A phenylalanine on a helix, with tyrosine, leucine and valine side chains around it, marks this site on the cryptic POLO box 1 (CPB1) domain of the Xenopus laevis kinase PLK4. Beside this hydrophobic patch runs a strand and loop rich in basic residues. The binder is a 121-residue nanobody. All structures and binding effects described here are computed predictions, not experimental measurements.

Target sequence: TLRSIISPLNAERLKPIRQKTKNAVVSILESGEVCMEFLKEQNSQERVKEVLRISCDGNLIYVYHPNEGKGFPLVDRPPSPPENRLSYTFDSLPEKYWKKYQYAAKFIKLVRSK

Starting nanobody sequence: QVQLVETGGGLVQPGGSLRLSCTASGFRIILSLMHWVRQAPGKGLEWLSGIEILDGDTFYADSVKGRFTISRDNAKNTLYLQMNSLQPDDTAVYFCAKPRLGGGPRSSYYWGQGTQVTVSS

Co-folded model of the target and the binder:
Amino acid sequence: TLRSIISPLNAERLKPIRQKTKNAVVSILESGEVCMEFLKEQNSQERVKEVLRISCDGNLIYVYHPNEGKGFPLVDRPPSPPENRLSYTFDSLPEKYWKKYQYAAKFIKLVRSK
Amino acid sequence: QVQLVETGGGLVQPGGSLRLSCTASGFRIILSLMHWVRQAPGKGLEWLSGIEILDGDTFYADSVKGRFTISRDNAKNTLYLQMNSLQPDDTAVYFCAKPRLGGGPRSSYYWGQGTQVTVSS
């Protein structure tokens, strides 16, 4: 399981931050959630195609694909989770999302280390 | 407030080397995608190189691959560009850049003031 590799991330008491990477935007939201917005370029615009939205304590993960997979424009905040979002716990997260979660965890650990 | 200050430019002979520095303040460089770009006289901006957040994977434009090396010193909050085998067509103002997420569908960038590199015999 993912627990055999890392512990759940923890974003408690961290200030909000939003950082563009090459293929994603990584955020700590005002709510304390940690968010990864994965981007693809379409028609000379970057669009959000997949979102991982992780609770502050790292234990609840929503995965969704905005506009039924057609994507959503990149703006100043992540798209809200739709009713048809996938929902996982840390211990039930499918292996295909483990590297993405680990990236978020590494980001949080570094933000905290100052 | 985000500030970027480029230094290390100068006059160099063809075949020479130069190391540019970009000192960042107002943010931690390890937590940001960083780029080097240049603008030759009378020309548009040309993207040269980038370094990713966290793990620091690097990537380069074909025109400089093998000659230029991007790196950073996280403790000094400083980005570097090592330029080797310089030629006259490398003459330009060199800028470091950081993505700025704003209120539009596309990102803009924070830029420094730039540092002049002149390659001439």

Numbering is sequential along each chain and follows no antibody scheme. Initially, binder Ile30 and Leu31 in CDR1 and Ile53 and Leu54 in CDR2 cover the target helix around Phe107 and Leu110, while CDR3 lies against target Arg18 to Lys20. Each variant carries mutations in the binder and is compared with the parent sequence, the best design up to that point.

## Variant 1: position 54

Leu54→Tyr in CDR2 scores far below the parent sequence and is discarded. Tyrosine keeps the leucine's contacts with target Tyr103, Lys106, Phe107 and Leu110 and adds hydrogen bonds to the helix backbone. However, binder Arg28 loses its own hydrogen bonds to that helix, and binder Leu31 leaves target Phe107. The larger ring may fit only by displacing CDR1.

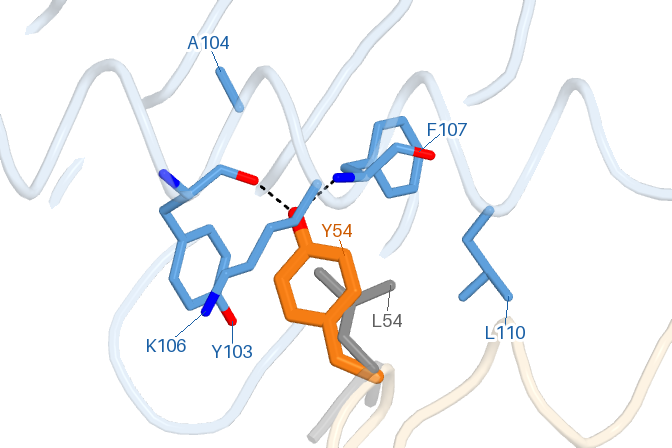
Leu54→Tyr, with the old side chain in gray, the new one in orange, and target Tyr103, Lys106, Phe107 and Leu110 in blue. These views use one predicted model apiece and draw its polar contacts as dashes; the description keeps to bonds found in a majority of the models.

## Variant 2: positions 30 and 55

Ile30→Trp in CDR1 with Asp55→Trp in CDR2 is predicted to impair binding severely, and neither is kept. Trp30 only grazes target Leu110, where isoleucine sits snugly, and Trp55 touches target Lys106 without the aspartate's salt bridge. Binder Leu31 and Leu54 also lose helix contacts. Lost charge pairing and added bulk could both contribute.

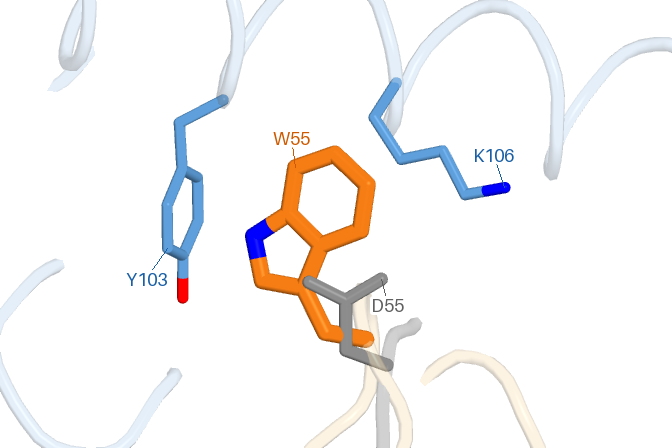
Asp55→Trp beside target Tyr103 and Lys106.

## Variant 3: position 31

With Leu31→Trp in CDR1, predicted binding is greatly reduced, so leucine stays. It nestles among target Phe107, Leu110 and Val111, whereas the tryptophan variant cannot be placed reliably on the target. An indole ring is probably too large for this space.

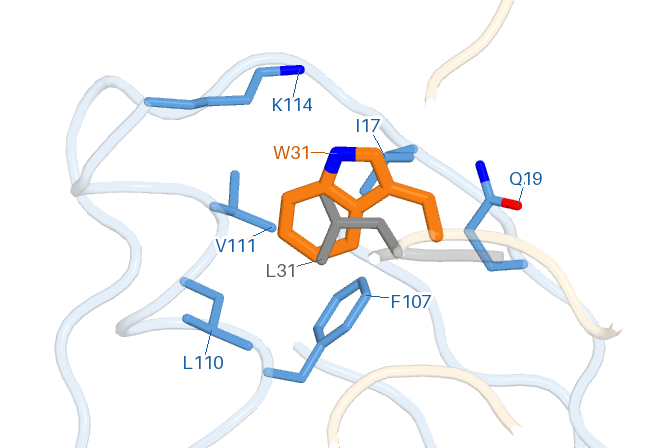
Leu31→Trp with target Ile17, Phe107, Leu110 and Val111.

## Variant 4: position 107

Ser107→Arg in CDR3 ranks slightly higher and becomes the parent sequence. Serine scarcely reaches target Lys20, Glu46 and Leu74, but arginine forms salt bridges with target Glu41 and Glu46. Its length and positive charge appear to suit this acidic patch at the edge of the site.

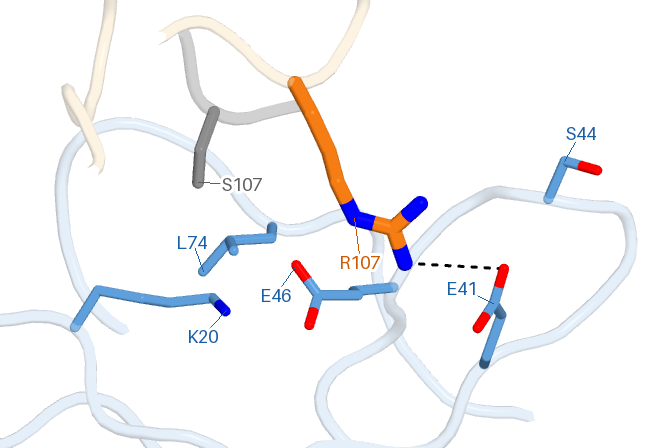
Ser107→Arg with target Lys20, Glu41, Glu46 and Leu74.

## Variant 5: position 52

Glu52→Trp in CDR2 is expected to reduce affinity sharply and is dropped. Glutamate lies against target Thr21 and Lys22 and hydrogen-bonds to the latter's backbone. No dependable binding arrangement emerges with tryptophan, which plausibly crowds the target loop and cannot replace the carboxylate as an acceptor.

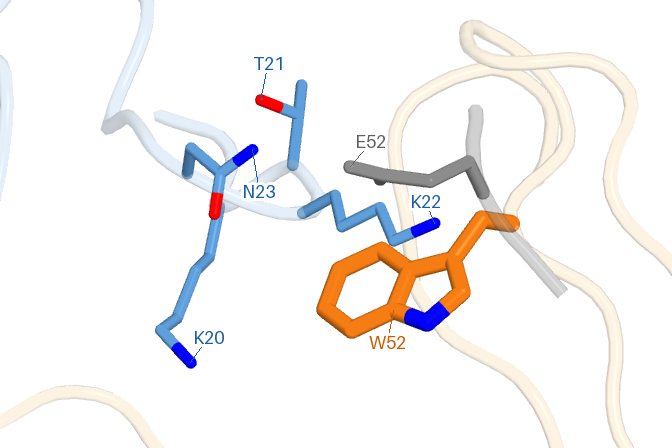
Glu52→Trp beside target Lys20, Thr21, Lys22 and Asn23.

## Variant 6: position 31

Predicted binding is essentially unchanged by Leu31→Ile, and the parent sequence stands. Isoleucine retains target Leu110 and Val111 but trades Phe107 for Ile17, while binder Ser32 gains a hydrogen bond to target Gln19. For a hydrophobic side chain of the same size, these exchanges seem to balance.

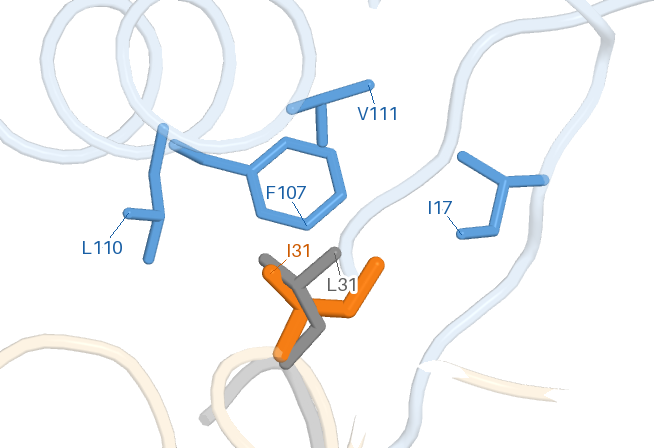
Leu31→Ile among target Ile17, Phe107, Leu110 and Val111.

## Variant 7: positions 30, 33 and 59

Ile30→Met and Leu33→Tyr in CDR1, combined with Phe59→Gln in CDR2, rank lower and are not retained. Met30 still meets target Leu110, and Tyr33 keeps target Thr21 while adding Lys22 and a backbone hydrogen bond with Lys20. Gln59, though, largely gives up the phenyl ring's contact with target Lys22, and binder Arg28 and Lys98 lose hydrogen bonds. The cost cannot be assigned to one mutation.

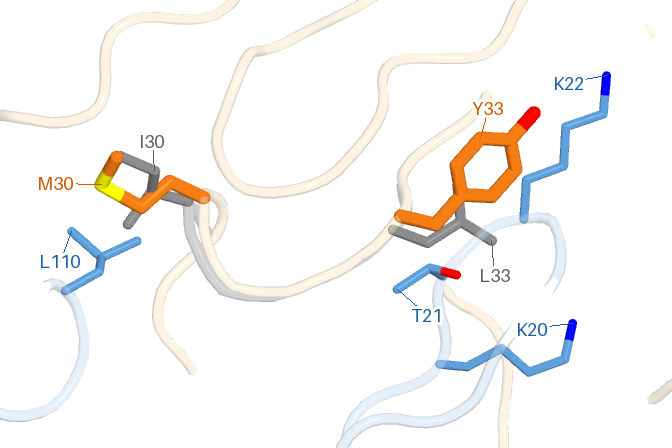
Leu33→Tyr and Ile30→Met with target Lys20, Thr21, Lys22 and Leu110.

## Variant 8: position 54

Leu54→Val is predicted to improve binding and is carried forward. Valine still touches target Tyr103, Lys106 and Phe107, though no longer Leu110. Binder Leu31 and Ile53 shed some packing, but new hydrogen bonds join the binder's Leu31 backbone to target Gln19 and binder Glu52 to target Tyr103. Together with the tyrosine result, this suggests that a compact side chain here lets the surrounding loops settle.

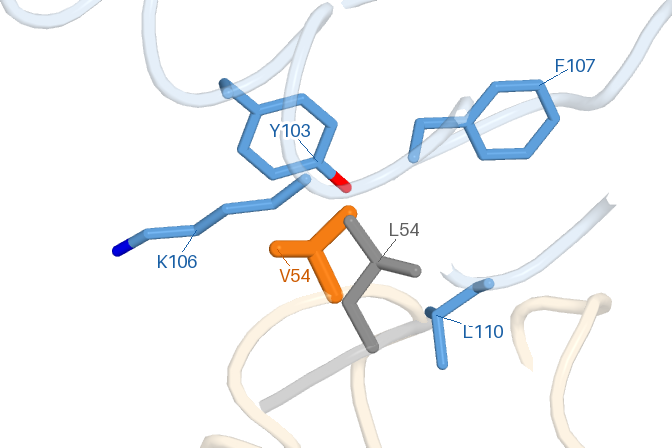
Leu54→Val against target Tyr103, Lys106, Phe107 and Leu110.

## Variant 9: positions 99, 101 and 105

The CDR3 combination of Pro99→Ser, Leu101→Val and Pro105→Gly scores slightly above the parent sequence and replaces it. Ser99 rests on target Lys20 as proline does. Val101 keeps the leucine's contacts with target Arg18, Gln19, Lys20 and Val25 and adds Leu74, while position 105 has no lasting contact in either form. Binder Arg107 is also no longer close to the like charge of target Lys20. Extra packing or eased repulsion may explain the gain, but no mutation is tested alone.

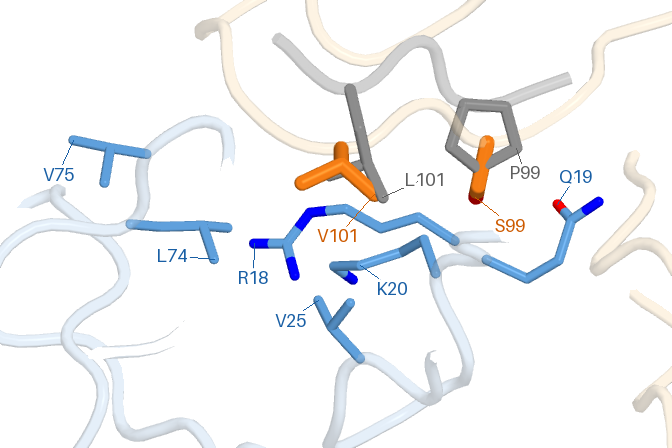
Leu101→Val and Pro99→Ser with target Arg18, Gln19, Lys20, Val25 and Leu74.

## Variant 10: position 53

Ile53→Val in CDR2 reduces predicted binding and is set aside. Valine keeps target Phe107 and adds Thr21, and binder Arg28 gains hydrogen bonds to the helix backbone. However, that arginine now approaches the positive charge of target Lys114, and binder Glu52 and Lys98 lose hydrogen bonds to target Tyr103 and Gln19, respectively. The penalty may therefore be indirect.

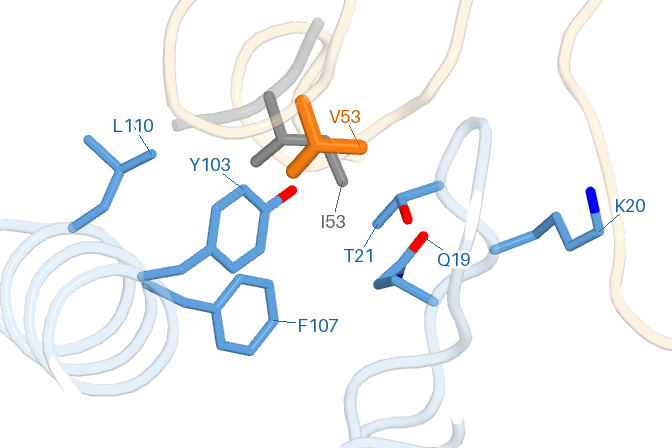
Ile53→Val with target Thr21, Tyr103 and Phe107.

## Variant 11: positions 52, 53 and 101

Together, Glu52→Tyr, Ile53→Ser and Val101→Glu rank far lower, leaving the parent sequence in place. They remove a carboxylate that hydrogen-bonds to target Lys22 and Tyr103, along with hydrophobic side chains facing target Phe107, Val25 and Leu74. The variant's placement is too uncertain for its contacts to show which loss matters most.

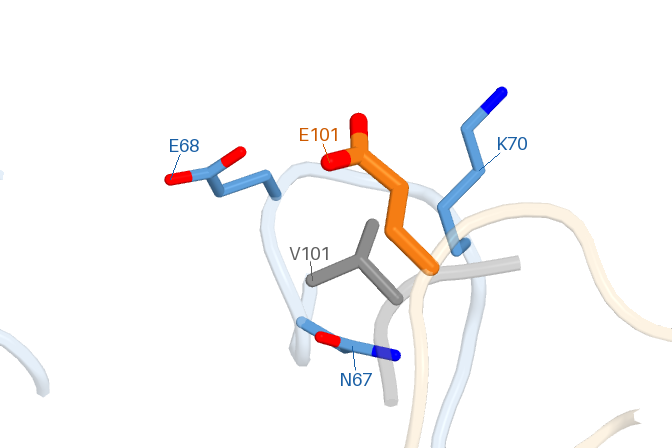
Val101→Glu, with the old binder laid onto the new pose, near target Asn67, Glu68 and Lys70.

## Variant 12: positions 53 and 109

Ile53→Pro in CDR2 with Tyr109→Phe in CDR3 is expected to enhance affinity slightly, and both are adopted. Position 53 shifts from target Phe107 to Thr21. Binder Leu31 regains target Phe107 and binder Val54 reaches target Leu110, although binder Glu52 loses its bond to target Tyr103. Proline may shape CDR2 in a way that helps other residues pack. Neither residue at 109 contacts the target steadily, but an indirect contribution remains possible.

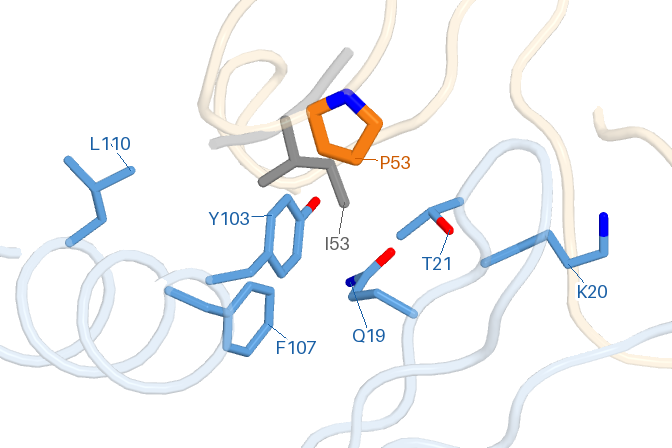
Ile53→Pro with target Thr21, Tyr103, Phe107 and Leu110.

## Variant 13: position 33

Leu33→Gln in CDR1 scores below the parent sequence and is not kept. Leucine spans target Lys20 and Thr21, whereas glutamine touches only Lys20. New hydrogen bonds from binder Arg28 and Gly104 apparently fail to compensate, suggesting that this stretch of the target favors a nonpolar cover.

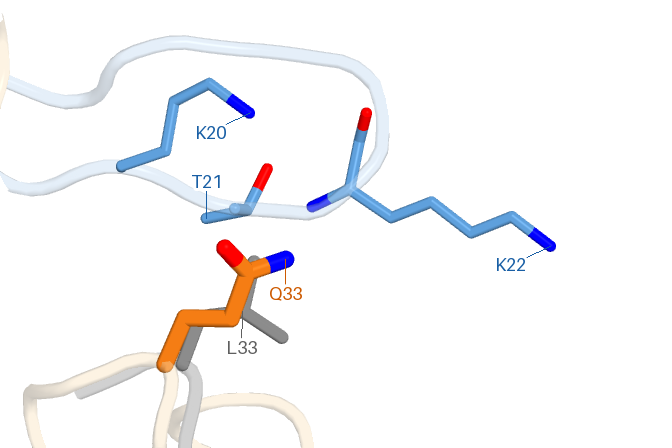
Leu33→Gln beside target Lys20, Thr21 and Lys22.

## Variant 14: positions 53 and 101

Predicted binding is greatly reduced by Pro53→Tyr with Val101→Gln, and the pair is discarded. Proline's contact with target Thr21 and valine's seat by target Val25 and Leu74 give way to a complex with no well-defined geometry. Bulk at 53, polarity at 101 or both could be responsible.

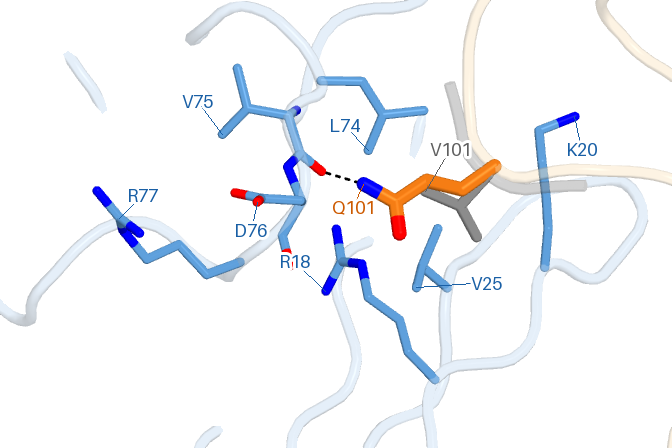
Val101→Gln with target Arg18, Lys20, Val25 and Leu74.

## Variant 15: positions 59 and 101

Phe59→Glu with Val101→Glu is predicted to impair binding, so neither advances. Glu59 replaces ring packing with a salt bridge to target Lys22. Glu101 makes a backbone hydrogen bond with target Arg18 but loses Lys20, Val25 and Leu74, and binder Lys98 releases target Gln19. Even beside basic residues, added negative charge seems not to repay the lost nonpolar contact.

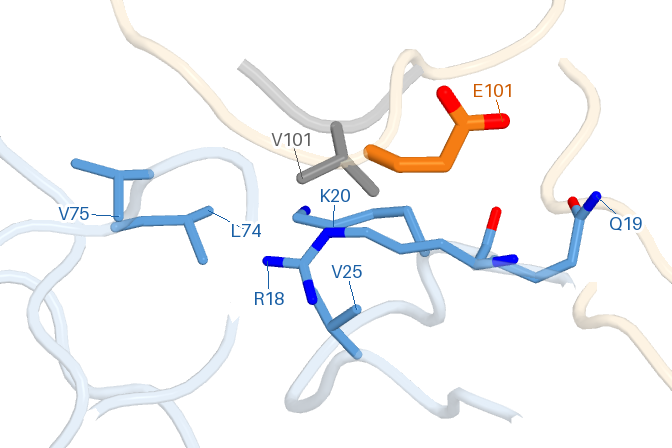
Val101→Glu with target Arg18, Gln19, Lys20, Val25 and Leu74.

## Variant 16: positions 30 and 59

The variant carrying Ile30→Trp and Phe59→Asp ranks lower and is dropped. Tryptophan maintains contact with target Leu110, and aspartate forms a salt bridge with target Lys22 in place of the ring contact. Binder Arg28 comes away from target Lys114, and binder Leu33 swaps packing against target Lys20 for a backbone hydrogen bond. Target Lys22 may prefer a ring along its aliphatic stem, though the tryptophan could equally carry the cost.

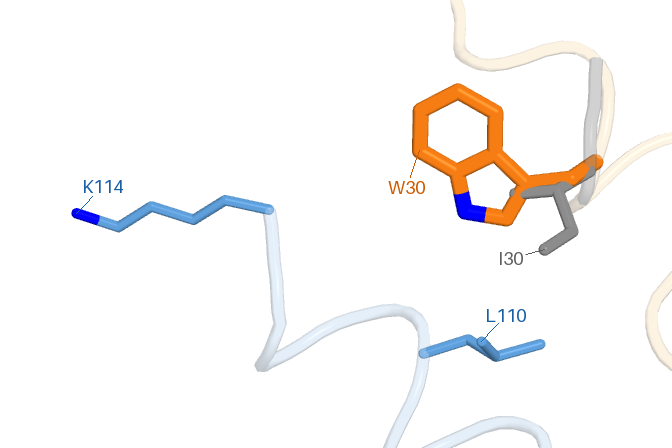
Ile30→Trp beside target Leu110 and Lys114.

## Variant 17: position 30

Ile30→Val scores about level with the parent sequence, which is retained. Both side chains rest on target Leu110, and binder Arg28 adds a hydrogen bond to the backbone of target Val111. The extra carbon of isoleucine appears to matter little.

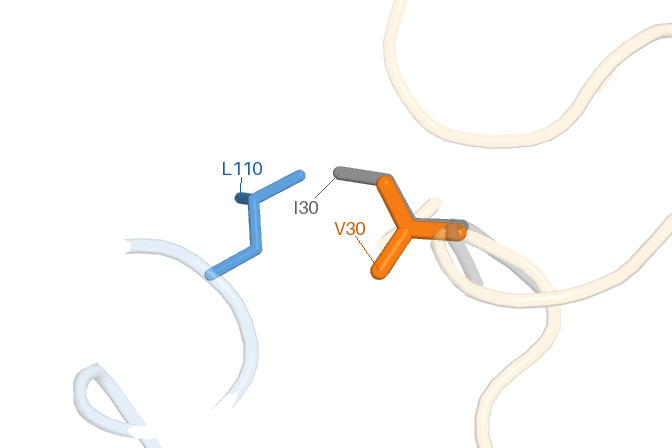
Ile30→Val against target Leu110.

## Variant 18: position 31

Leu31→Met is expected to reduce affinity and is not adopted. Methionine keeps target Phe107 but exchanges Val111 for Leu110. Binder Val54 loses that same target leucine, and binder Lys98 loses its hydrogen bond to target Gln19. Given the isoleucine and tryptophan results, this position seems to favor a branched aliphatic side chain of leucine's size.

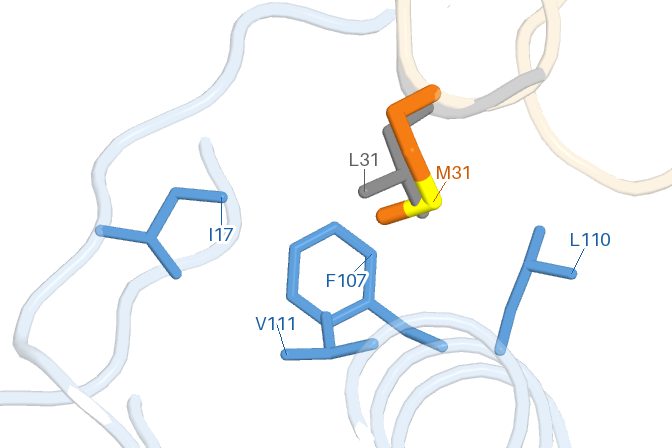
Leu31→Met among target Ile17, Phe107, Leu110 and Val111.

## The resulting design

The best design is variant 12, which carries Ile53→Pro, Leu54→Val, Pro99→Ser, Leu101→Val, Pro105→Gly, Ser107→Arg and Tyr109→Phe. It ranks far higher than the starting nanobody, and its interface is predicted with confidence.

Final nanobody sequence: QVQLVETGGGLVQPGGSLRLSCTASGFRIILSLMHWVRQAPGKGLEWLSGIEPVDGDTFYADSVKGRFTISRDNAKNTLYLQMNSLQPDDTAVYFCAKSRVGGGGRRSFYWGQGTQVTVSS

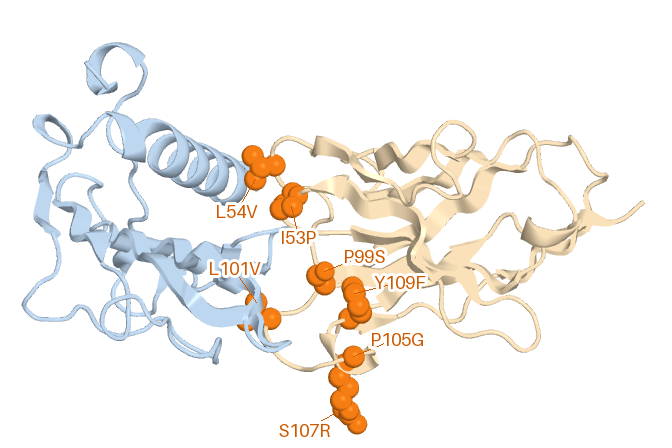
The whole final complex, with the target in pale blue, the binder in pale orange and side chains that differ from the start as orange spheres.

## What the target favors

Against the target helix around Phe107 and Leu110, the predictions favor modest, branched hydrophobic side chains: isoleucine or valine at binder position 30, leucine or isoleucine at 31, and valine at 54, which gives the clearest gain from a single mutation. Along the target's basic strand and loop they also favor nonpolar cover, supplied by binder Leu33, Phe59 and Val101, with Pro53 accommodated beside target Thr21. Of these four, only Leu33 is supported by an isolated mutation.

Polar contacts surround this core. Binder Arg28 hydrogen-bonds to the backbone at the end of the target helix, binder Glu52 to the backbone of target Lys22, and binder Lys98 to target Gln19, while binder Asp55 pairs with target Lys106. Arginine at binder position 107 brings a slight predicted benefit, although its salt bridges are not among the final design's contacts.

The predictions argue most strongly against large aromatic residues at binder positions 31, 52 and 54. They also disfavor methionine at 31, glutamine at 33, valine at 53, and combinations that put acidic or amide side chains at 59 or 101. On this surface, a new hydrogen bond or salt bridge often fails to improve predicted binding when existing nonpolar contacts are given up for it.